# Nanobody mutations at the interface with a DUF952 domain-containing protein

The target is a DUF952 domain-containing protein.

Target sequence: MSASEIYKIINKDEWAAAEAAGVFKGASIDLTDGYIHFSTPAQAPETAALHFTGQEGLLLVSVSTDALGDALKWEASRGGDLFPHLYAPLEMSHVTRVDDLPVGTDGKHLFPAHVAAVGESS

Starting nanobody, numbered sequentially along the chain: QVQLVESGGGLVQAGGSLRLSCAASRSVTGIGSMGWYRQAPGKQRELVADIYSNGNTYYADSVKGRFTIARDNAKNTAYLQMNSLKPEDTAVYYCNAVTSGSYVIQLWGQGTQVTVSS

Co-folded model of the target and the binder:
Amino acid sequence: MSASEIYKIINKDEWAAAEAAGVFKGASIDLTDGYIHFSTPAQAPETAALHFTGQEGLLLVSVSTDALGDALKWEASRGGDLFPHLYAPLEMSHVTRVDDLPVGTDGKHLFPAHVAAVGESS
Amino acid sequence: QVQLVESGGGLVQAGGSLRLSCAASRSVTGIGSMGWYRQAPGKQRELVADIYSNGNTYYADSVKGRFTIARDNAKNTAYLQMNSLKPEDTAVYYCNAVTSGSYVIQLWGQGTQVTVSS
């Protein structure tokens, strides 16, 4: 089962370097694993809570799954759920939008309305 | 401070081959990917090939089946074998490496000219 949009949570400075390079090759964990980890709309808040709580300076990068072809794989990860893994660098042309992902007063991140709306309907 | 040292470029006839090399100036255990971009006059820079430390590879569609990337993790060195070269492969080729430590840093080579004559 695939979502039509998937998300990457990333530090602003790391993303700026990727934009300058023209592709995003991955964050530290992605480089270690050899593929880029993404989240669905339903998974992204838990990813933020598990790995990014309290961190400022984050972006939410949105990508259409239609653009990624066979390089996008849905593989079991934490909890046994299927997560989207991209076995290729992410081309900037496949990015649909980039939003700030601010931290709220409780340390949880405030997701853009369009992600929350999608997550509510899934 | 790590620098990337590139070699192997030059002038070649169409249909010929070249092998590019890129080595980090010192041992760095955190290099997660190595690869090449290229930029032709009047064109945007494009990623040509990339290889992660675990051996996973990527190739742009324009070079699939003609170019092969490999790396020697012990030497922090990558190699790009370019076969069946075409005039449209003419460009400056830039080696790139991305570290995977606590902060992701991109390293760039100075670029090497590849010219393919018809």
């Amino acid at each position: 089962m695939s979502a039509s949009e998937i998300y990457k949570i990333i530090n602003k400075d790391e993303w700026a370097a990727a934009e300058a390079a023209g592709v995003f090759k991955g964050a530290s964990i992605d480089l270690t694993d050899g593929y880029i980890h993404f989240s669905t709309p339903a998974q992204a808040p838990e990813t933020a809570a598990l790995h990014f709580t309290g961190q400022e300076g984050l972006l939410l990068v949105s990508v259409s799954t239609d653009a990624l072809g066979d390089a996008l794989k849905w593989e079991a990860s934490r909890g046994g759920d299927l997560f989207p893994h991209l076995y290729a660098p992410l081309e900037m042309s496949h990015v649909t939008r980039v939003d700030d992902l601010p931290v709220g007063t409780d340390g949880k991140h405030l997701f853009p309305a369009h992600v929350a709306a999608v997550g509510e309907s899934s | 401070q790590v620098q990337l040292v590139e070699s192997g470029g030059g002038l070649v006839q169409a249909g010929g081959s070249l092998r590019l090399s890129c080595a980090a100036s010192r041992s760095v255990t955190g290099i997660g990917s190595m690869g090449w971009y290229r930029q032709a006059p009047g064109k945007q820079r494009e990623l040509v090939a990339d290889i992660y430390s675990n051996g996973n590879t990527y190739y742009a569609d324009s070079v699939k089946g003609r170019f092969t990337i490999a790396r020697d993790n012990a030497k922090n060195t990558a190699y790009l074998q370019m076969n069946s070269l075409k005039p449209e492969d003419t460009a400056v080729y830039y080696c790139n490496a991305v570290t995977s430590g606590s902060y992701v840093i991109q390293l760039w080579g100075q670029g090497t000219q590849v010219t393919v004559s018809s």

All structures and effects described here are predictions, and none rests on a binding measurement.

## 1. S33W, N54H, Y58N and Q106F

The S33W/N54H/Y58N/Q106F candidate's predicted grip on the target is far looser than that of its parent, the starting design. In the parent, CDR2 residue Asn54 hydrogen-bonds to the backbone of target Asp33, and Tyr58 lies against target Ala88 and Pro89 while hydrogen-bonding to Glu91. Binder Ser33 (CDR1) and Gln106 (CDR3) only graze the target. The candidate cannot be placed reliably, so the loss cannot be traced to any one mutation, and none is kept.

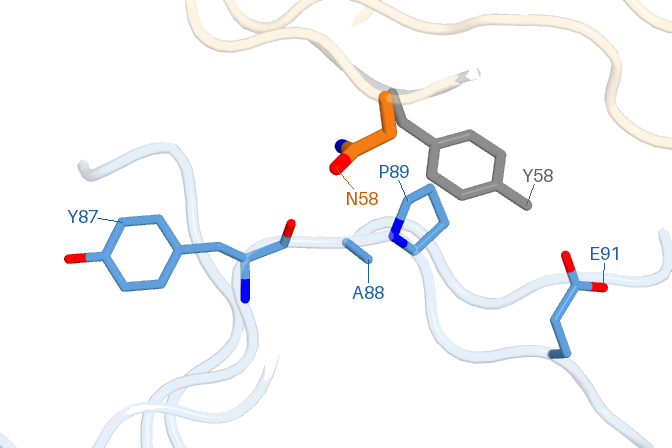
Y58N near target Tyr87, Ala88, Pro89 and Glu91, with the candidate overlaid on the parent's pose (old side chain gray, new orange, target residues blue). The close-ups each come from a single predicted structure, whose polar contacts are dashed; the discussion ignores those that don't recur across predictions.

## 2. S33R, G35A, Y52W and V104N

The computed effect of S33R, G35A, Y52W and V104N on binding is strongly detrimental, and no dependable complex emerges. The parent's Tyr52 (CDR2) hydrogen-bonds to the backbone of target Lys25 and rests on Leu31 and Gly34. Its Val104 (CDR3) meets target Glu14, Ala27, Ser28 and Leu31, while Gly35 (CDR1) has no stable contact. Losing the tyrosine hydroxyl or bringing arginine near target Lys25 could each be costly, but the causes are not separable.

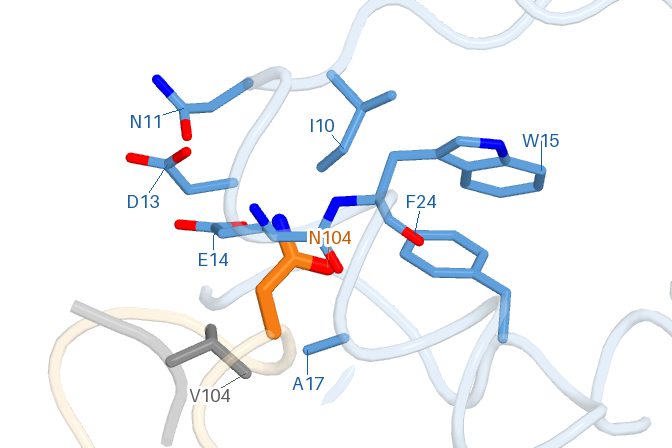
V104N near target Asp13, Glu14 and Ala17, with the candidate overlaid on the parent's pose.

## 3. N56W

On this prediction, N56W would make binding much weaker. Asn56 in CDR2 hydrogen-bonds to the backbone of Gly34, in a target loop, whereas the tryptophan candidate has no credible bound arrangement. A bulky indole is probably a poor substitute for a small amide so close to the target's main chain. The parent is retained.

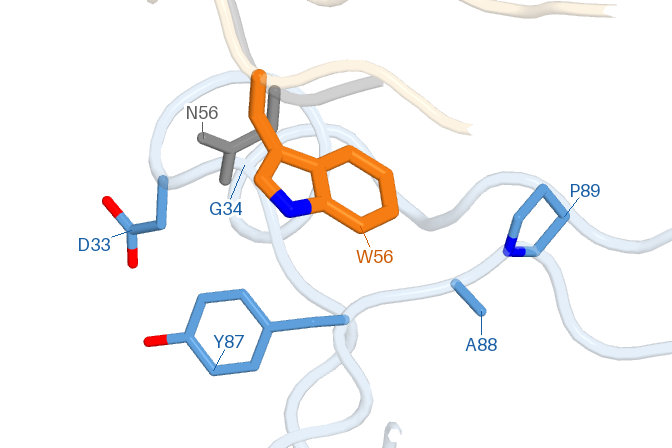
N56W beside target Asp33, Gly34 and Tyr87.

## 4. N96D

Here N96D is examined. Predicted binding to the target is enhanced by it. Asn96 in CDR3 hydrogen-bonds to target Lys25, and aspartate turns this contact into a salt bridge with almost no change in shape. The lysine already pairs with binder Asp50, so the added negative charge plausibly complements it further.

Binder Ser33 also gains a hydrogen bond to Lys25, and Asp50 reaches target Pro89. Binder Tyr37 loses contact with target Ala21, and Tyr58 its hydrogen bond to Glu91. This candidate becomes the parent.

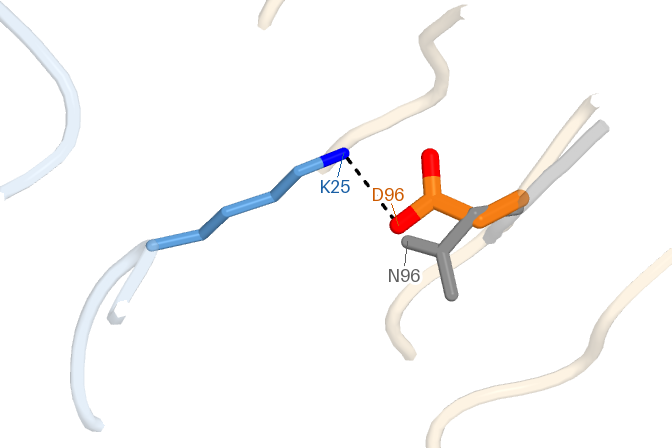
N96D beside target Lys25.

## 5. D50Q, N56T, Y58W and S100Y

The D50Q/N56T/Y58W/S100Y candidate's modelled grip is looser than the parent's. In CDR2, Gln50 reduces the salt bridge with target Lys25 to a neutral hydrogen bond, and Thr56 no longer bonds to the Gly34 backbone. Trp58 covers target Ala88 and Pro89 as tyrosine does. In CDR3, Tyr100 touches target Ser28 and Leu31 but lacks the backbone hydrogen bond that Ser100 makes to Ser28. These polar losses may together explain the decline, and the parent stays.

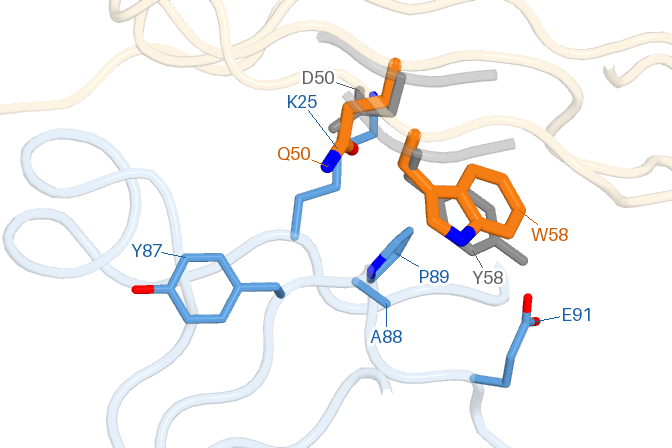
Y58W and D50Q among target Lys25, Ala88, Pro89 and Glu91.

## 6. G35Y, D50W, N54L and S100Y

The predicted effect of G35Y, D50W, N54L and S100Y on binding is severely detrimental, leaving the placement of the nanobody uncertain. Binder Gly35 and Asp50 both adjoin target Lys25, so large rings here could crowd the lysine while removing a salt bridge. Leu54 also cannot form a side-chain hydrogen bond to the backbone of target Asp33. Individual contributions are unresolved, and the set is dropped.

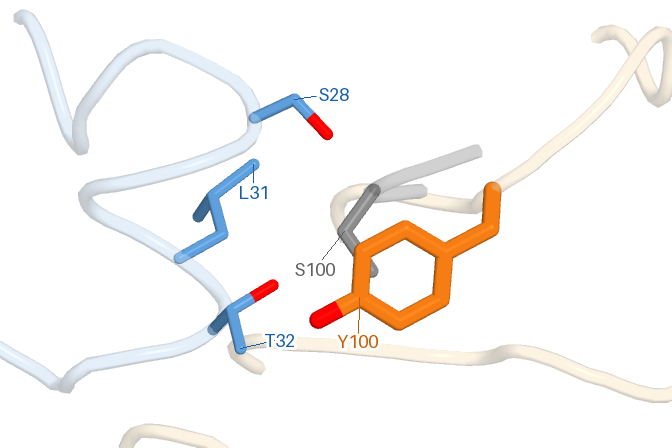
S100Y near target Ser28, Leu31 and Thr32, with the candidate overlaid on the parent's pose.

## 7. N56R

According to the prediction, N56R would weaken binding greatly. Arginine reaches along target Gly34 to Tyr87 but gives up the hydrogen bond to the Gly34 backbone. Small shifts elsewhere bring binder Val98 against target Lys25 and take Asp50 off Pro89. Together with N56W, this suggests that a short, well-placed polar group matters more here than added surface. Asn56 is kept.

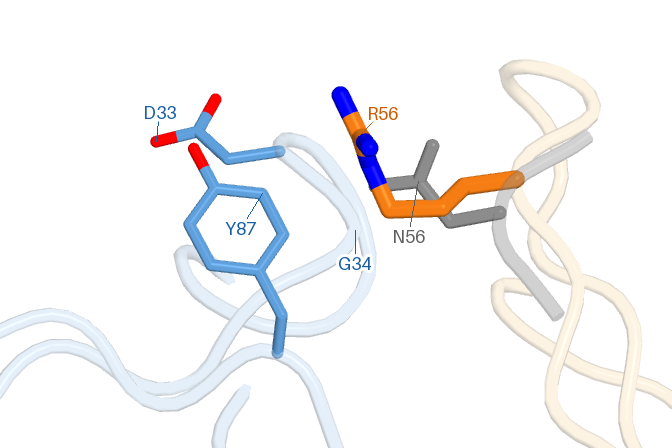
N56R beside target Asp33, Gly34 and Tyr87.

## 8. V104I

This candidate carries V104I. Computed binding is diminished by it. The parent's Val104 sits against target Glu14, Ser28 and Leu31, and isoleucine keeps the glutamate and leucine contacts while exchanging Ser28 for Ala27. So modest a change does not clearly explain the decline, although this partly polar patch may offer little to an extra nonpolar carbon. The parent is unchanged.

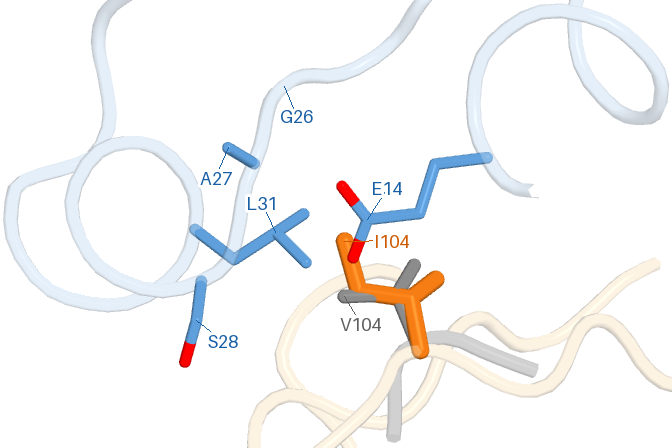
V104I among target Glu14, Ala27, Ser28 and Leu31.

## 9. Y52I

The Y52I candidate's expected hold on the target is far looser than before, and no trustworthy binding geometry is found. Binder Tyr52 combines a ring that spans target Leu31 and Gly34 with a hydrogen bond to the Lys25 backbone. Isoleucine has neither the reach nor the hydroxyl, which suggests that hydrophobicity alone is insufficient here. Tyrosine stays.

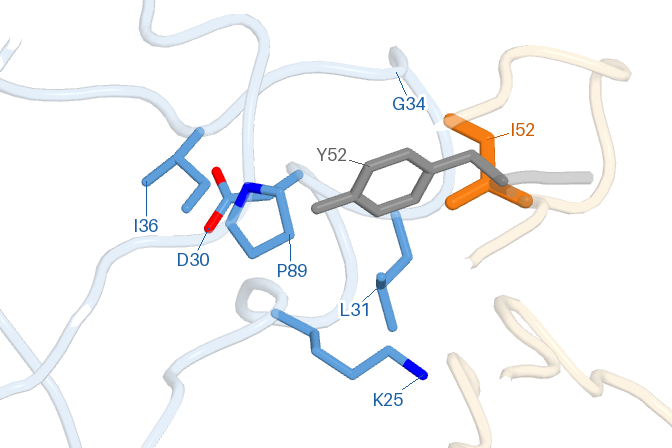
Y52I among target Lys25, Leu31 and Gly34.

## 10. V104L

The modelled effect of V104L on binding is detrimental. Leucine preserves valine's contacts with target Glu14, Ser28 and Leu31 and adds Ala27, so the contacts do not account for the result. As with isoleucine, a larger aliphatic side chain at this CDR3 position brings no predicted benefit, and it is not carried forward.

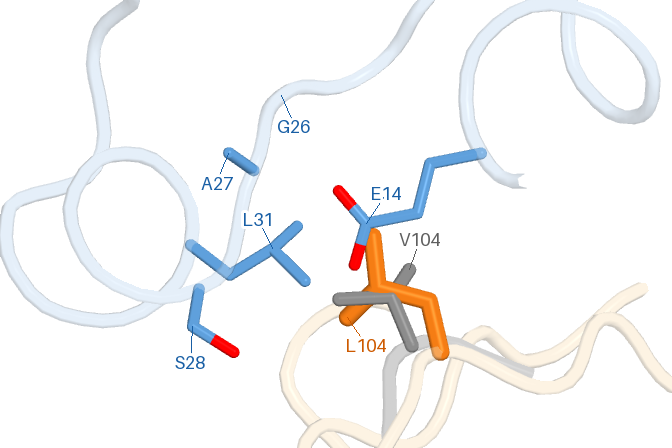
V104L among target Glu14, Ala27, Ser28 and Leu31.

## 11. G32H, D96L, T99I and G101L

On this prediction, G32H, D96L, T99I and G101L would make binding much weaker. The parent's Asp96 forms a salt bridge with target Lys25, its Gly101 backbone bonds to Ser28, and its Gly32 and Thr99 merely brush Leu31. The candidate yields no reliable complex and is set aside. Leucine beside the lysine's charge is a likely liability, but replacing the glycines could also distort CDR1 and CDR3.

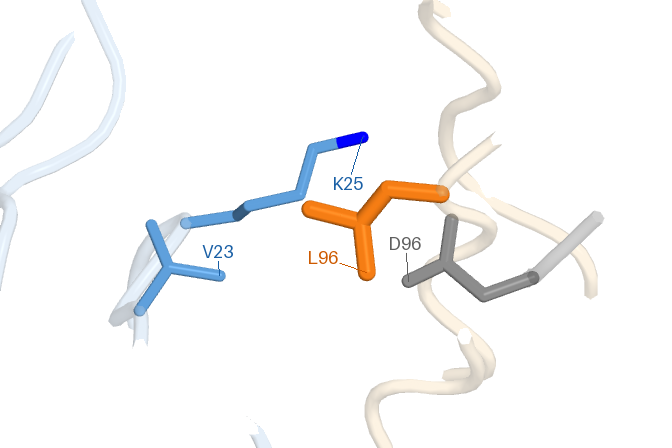
D96L near target Val23 and Lys25.

## 12. N56P, V98F, G101Y and V104A

Here N56P, V98F, G101Y and V104A are examined together. Predicted binding is sharply diminished by them. In CDR3, Phe98 adds target Lys25 to its Leu31 contact, Tyr101 preserves the backbone bond to Ser28, and Ala104 trades valine's packing for a backbone hydrogen bond to Glu14. In CDR2, Pro56 cannot donate a hydrogen bond to target Gly34, and binder Ser33 also loses its bond to Lys25. These losses may outweigh the new contacts, though no mutation is isolated. The parent stands.

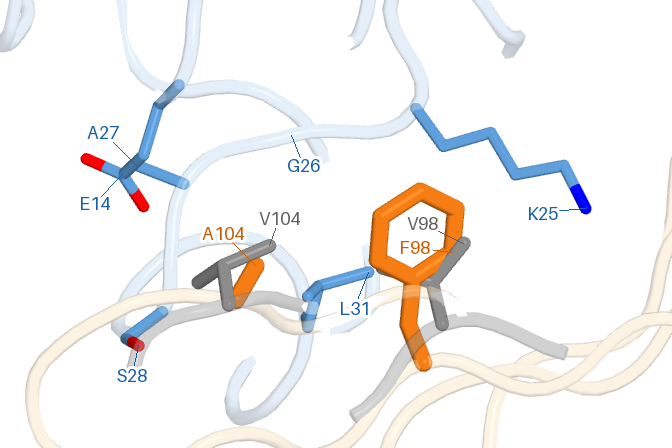
V104A and V98F among target Glu14, Lys25, Ser28 and Leu31.

## 13. S33Y

The S33Y candidate's computed grip is far looser than the parent's. Ser33 in CDR1 hydrogen-bonds to target Lys25, whereas with tyrosine the nanobody has no convincing position on the target. The space beside the lysine is probably too tight for a ring, consistent with the earlier candidates carrying tryptophan or arginine here. The mutation is discarded.

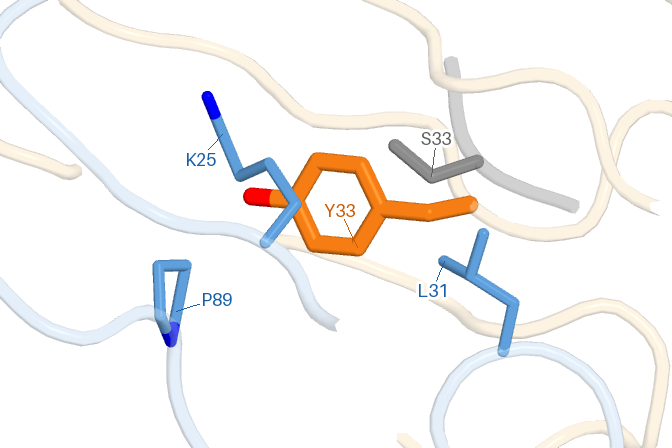
S33Y near target Lys25, Leu31 and Pro89.

## 14. M34D, S53L, V98Y and S100H

The predicted effect of M34D, S53L, V98Y and S100H on binding is strongly detrimental, and the bound structure is uncertain. The parent's Val98 and Ser100 lie against target Leu31, while its Met34 (CDR1) and Ser53 (CDR2) are marginal to the interface. This methionine usually points into a nanobody's core, so aspartate may disturb the fold, and the larger CDR3 residues may also crowd the target. None is adopted.

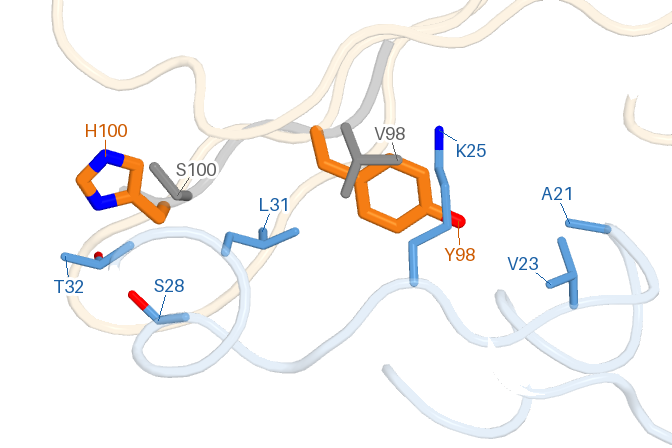
S100H and V98Y near target Lys25, Ser28 and Leu31.

## 15. G32S, S33N, D50E and Y58W

As modelled, G32S, S33N, D50E and Y58W would make binding much weaker. Binder Ser32 gains a hydrogen bond to the backbone of target Leu31, Glu50 keeps the Lys25 salt bridge, and Trp58 spreads over Val23, Ala88, Pro89 and Glu91, hydrogen-bonding to the last.

However, Asn33 loses the bond to target Lys25, and the nanobody shifts. Binder Tyr52 leaves target Leu31 and the Lys25 backbone for Tyr87 and Ala88. Longer side chains around the lysine may force this displacement. The parent is retained.

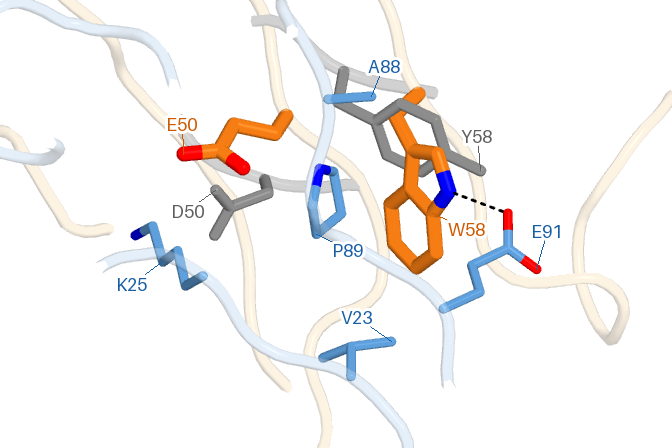
Y58W and D50E among target Val23, Lys25, Ala88, Pro89 and Glu91.

## 16. S33A, Y58W, S100D and V104E

This candidate combines S33A, Y58W, S100D and V104E. Predicted binding is greatly enhanced by them. Ala33 replaces a hydrogen bond to target Lys25 with nonpolar contact, and binder Leu47 and Val98 also close against the lysine. Trp58 still covers target Ala88 and Pro89, and Asn56 settles against Gly34. Asp100 and Glu104 make no persistent target contact, and binder Gly101 loses its bond to Ser28.

A snugger enclosure of Lys25 may contribute, but the contacts do not fully explain so large a gain, and no single mutation can be credited. All are carried forward.

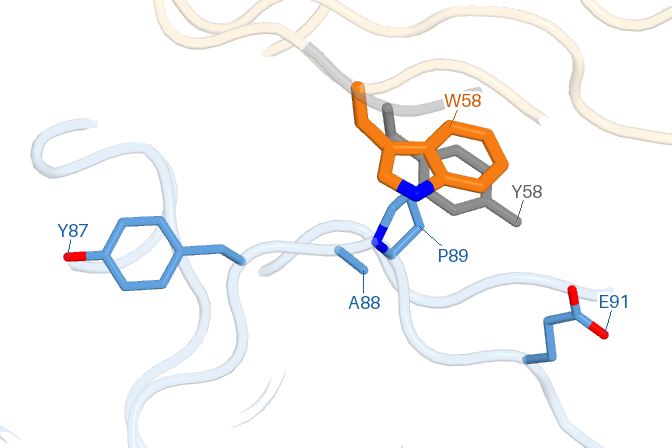
Y58W beside target Tyr87, Ala88, Pro89 and Glu91.

## Final design and what the predictions favor

Candidate 16 is the best design overall, with a confidently modelled interface and far stronger predicted binding than the starting nanobody. It carries S33A, Y58W, N96D, S100D and V104E.

Final sequence: QVQLVESGGGLVQAGGSLRLSCAASRSVTGIGAMGWYRQAPGKQRELVADIYSNGNTWYADSVKGRFTIARDNAKNTAYLQMNSLKPEDTAVYYCDAVTDGSYEIQLWGQGTQVTVSS

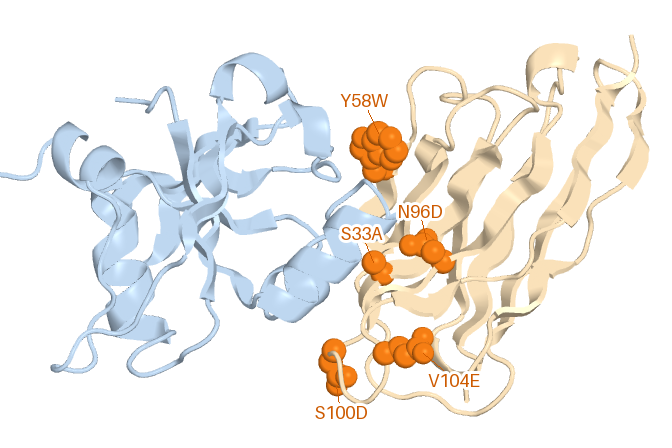
The whole final complex, with the target pale blue, the binder pale orange and side chains that differ from the start as orange spheres.

The predictions favor an interface built around target Lys25. Binder Asp50 and Asp96 pair with its charge, while Ala33, Tyr37, Leu47, Tyr52 and Val98 enclose its side chain. Position 33 appears to need a small residue.

In CDR2, the favored residues are Tyr52, Asn54 and Asn56, which hydrogen-bond to the target backbone at Lys25, Asp33 and Gly34, respectively, although position 54 is never varied alone. An aromatic ring at 58 suits target Ala88 and Pro89, with no isolated evidence that tryptophan surpasses tyrosine. At the edge, binder Arg45 and Trp108 meet the target helix around Ala21, and Ile105 rests on Asp13, Glu14 and Ala17. Binder positions 100 and 104 accept acidic residues in the final combination without steady contact.

The predictions disfavor bulk at binder positions 33 and 56, loss of Tyr52, larger aliphatic residues at 104 and, on evidence from combined mutations, removal of either charge paired with target Lys25. Added contact area alone is a poor guide to predicted binding on this target.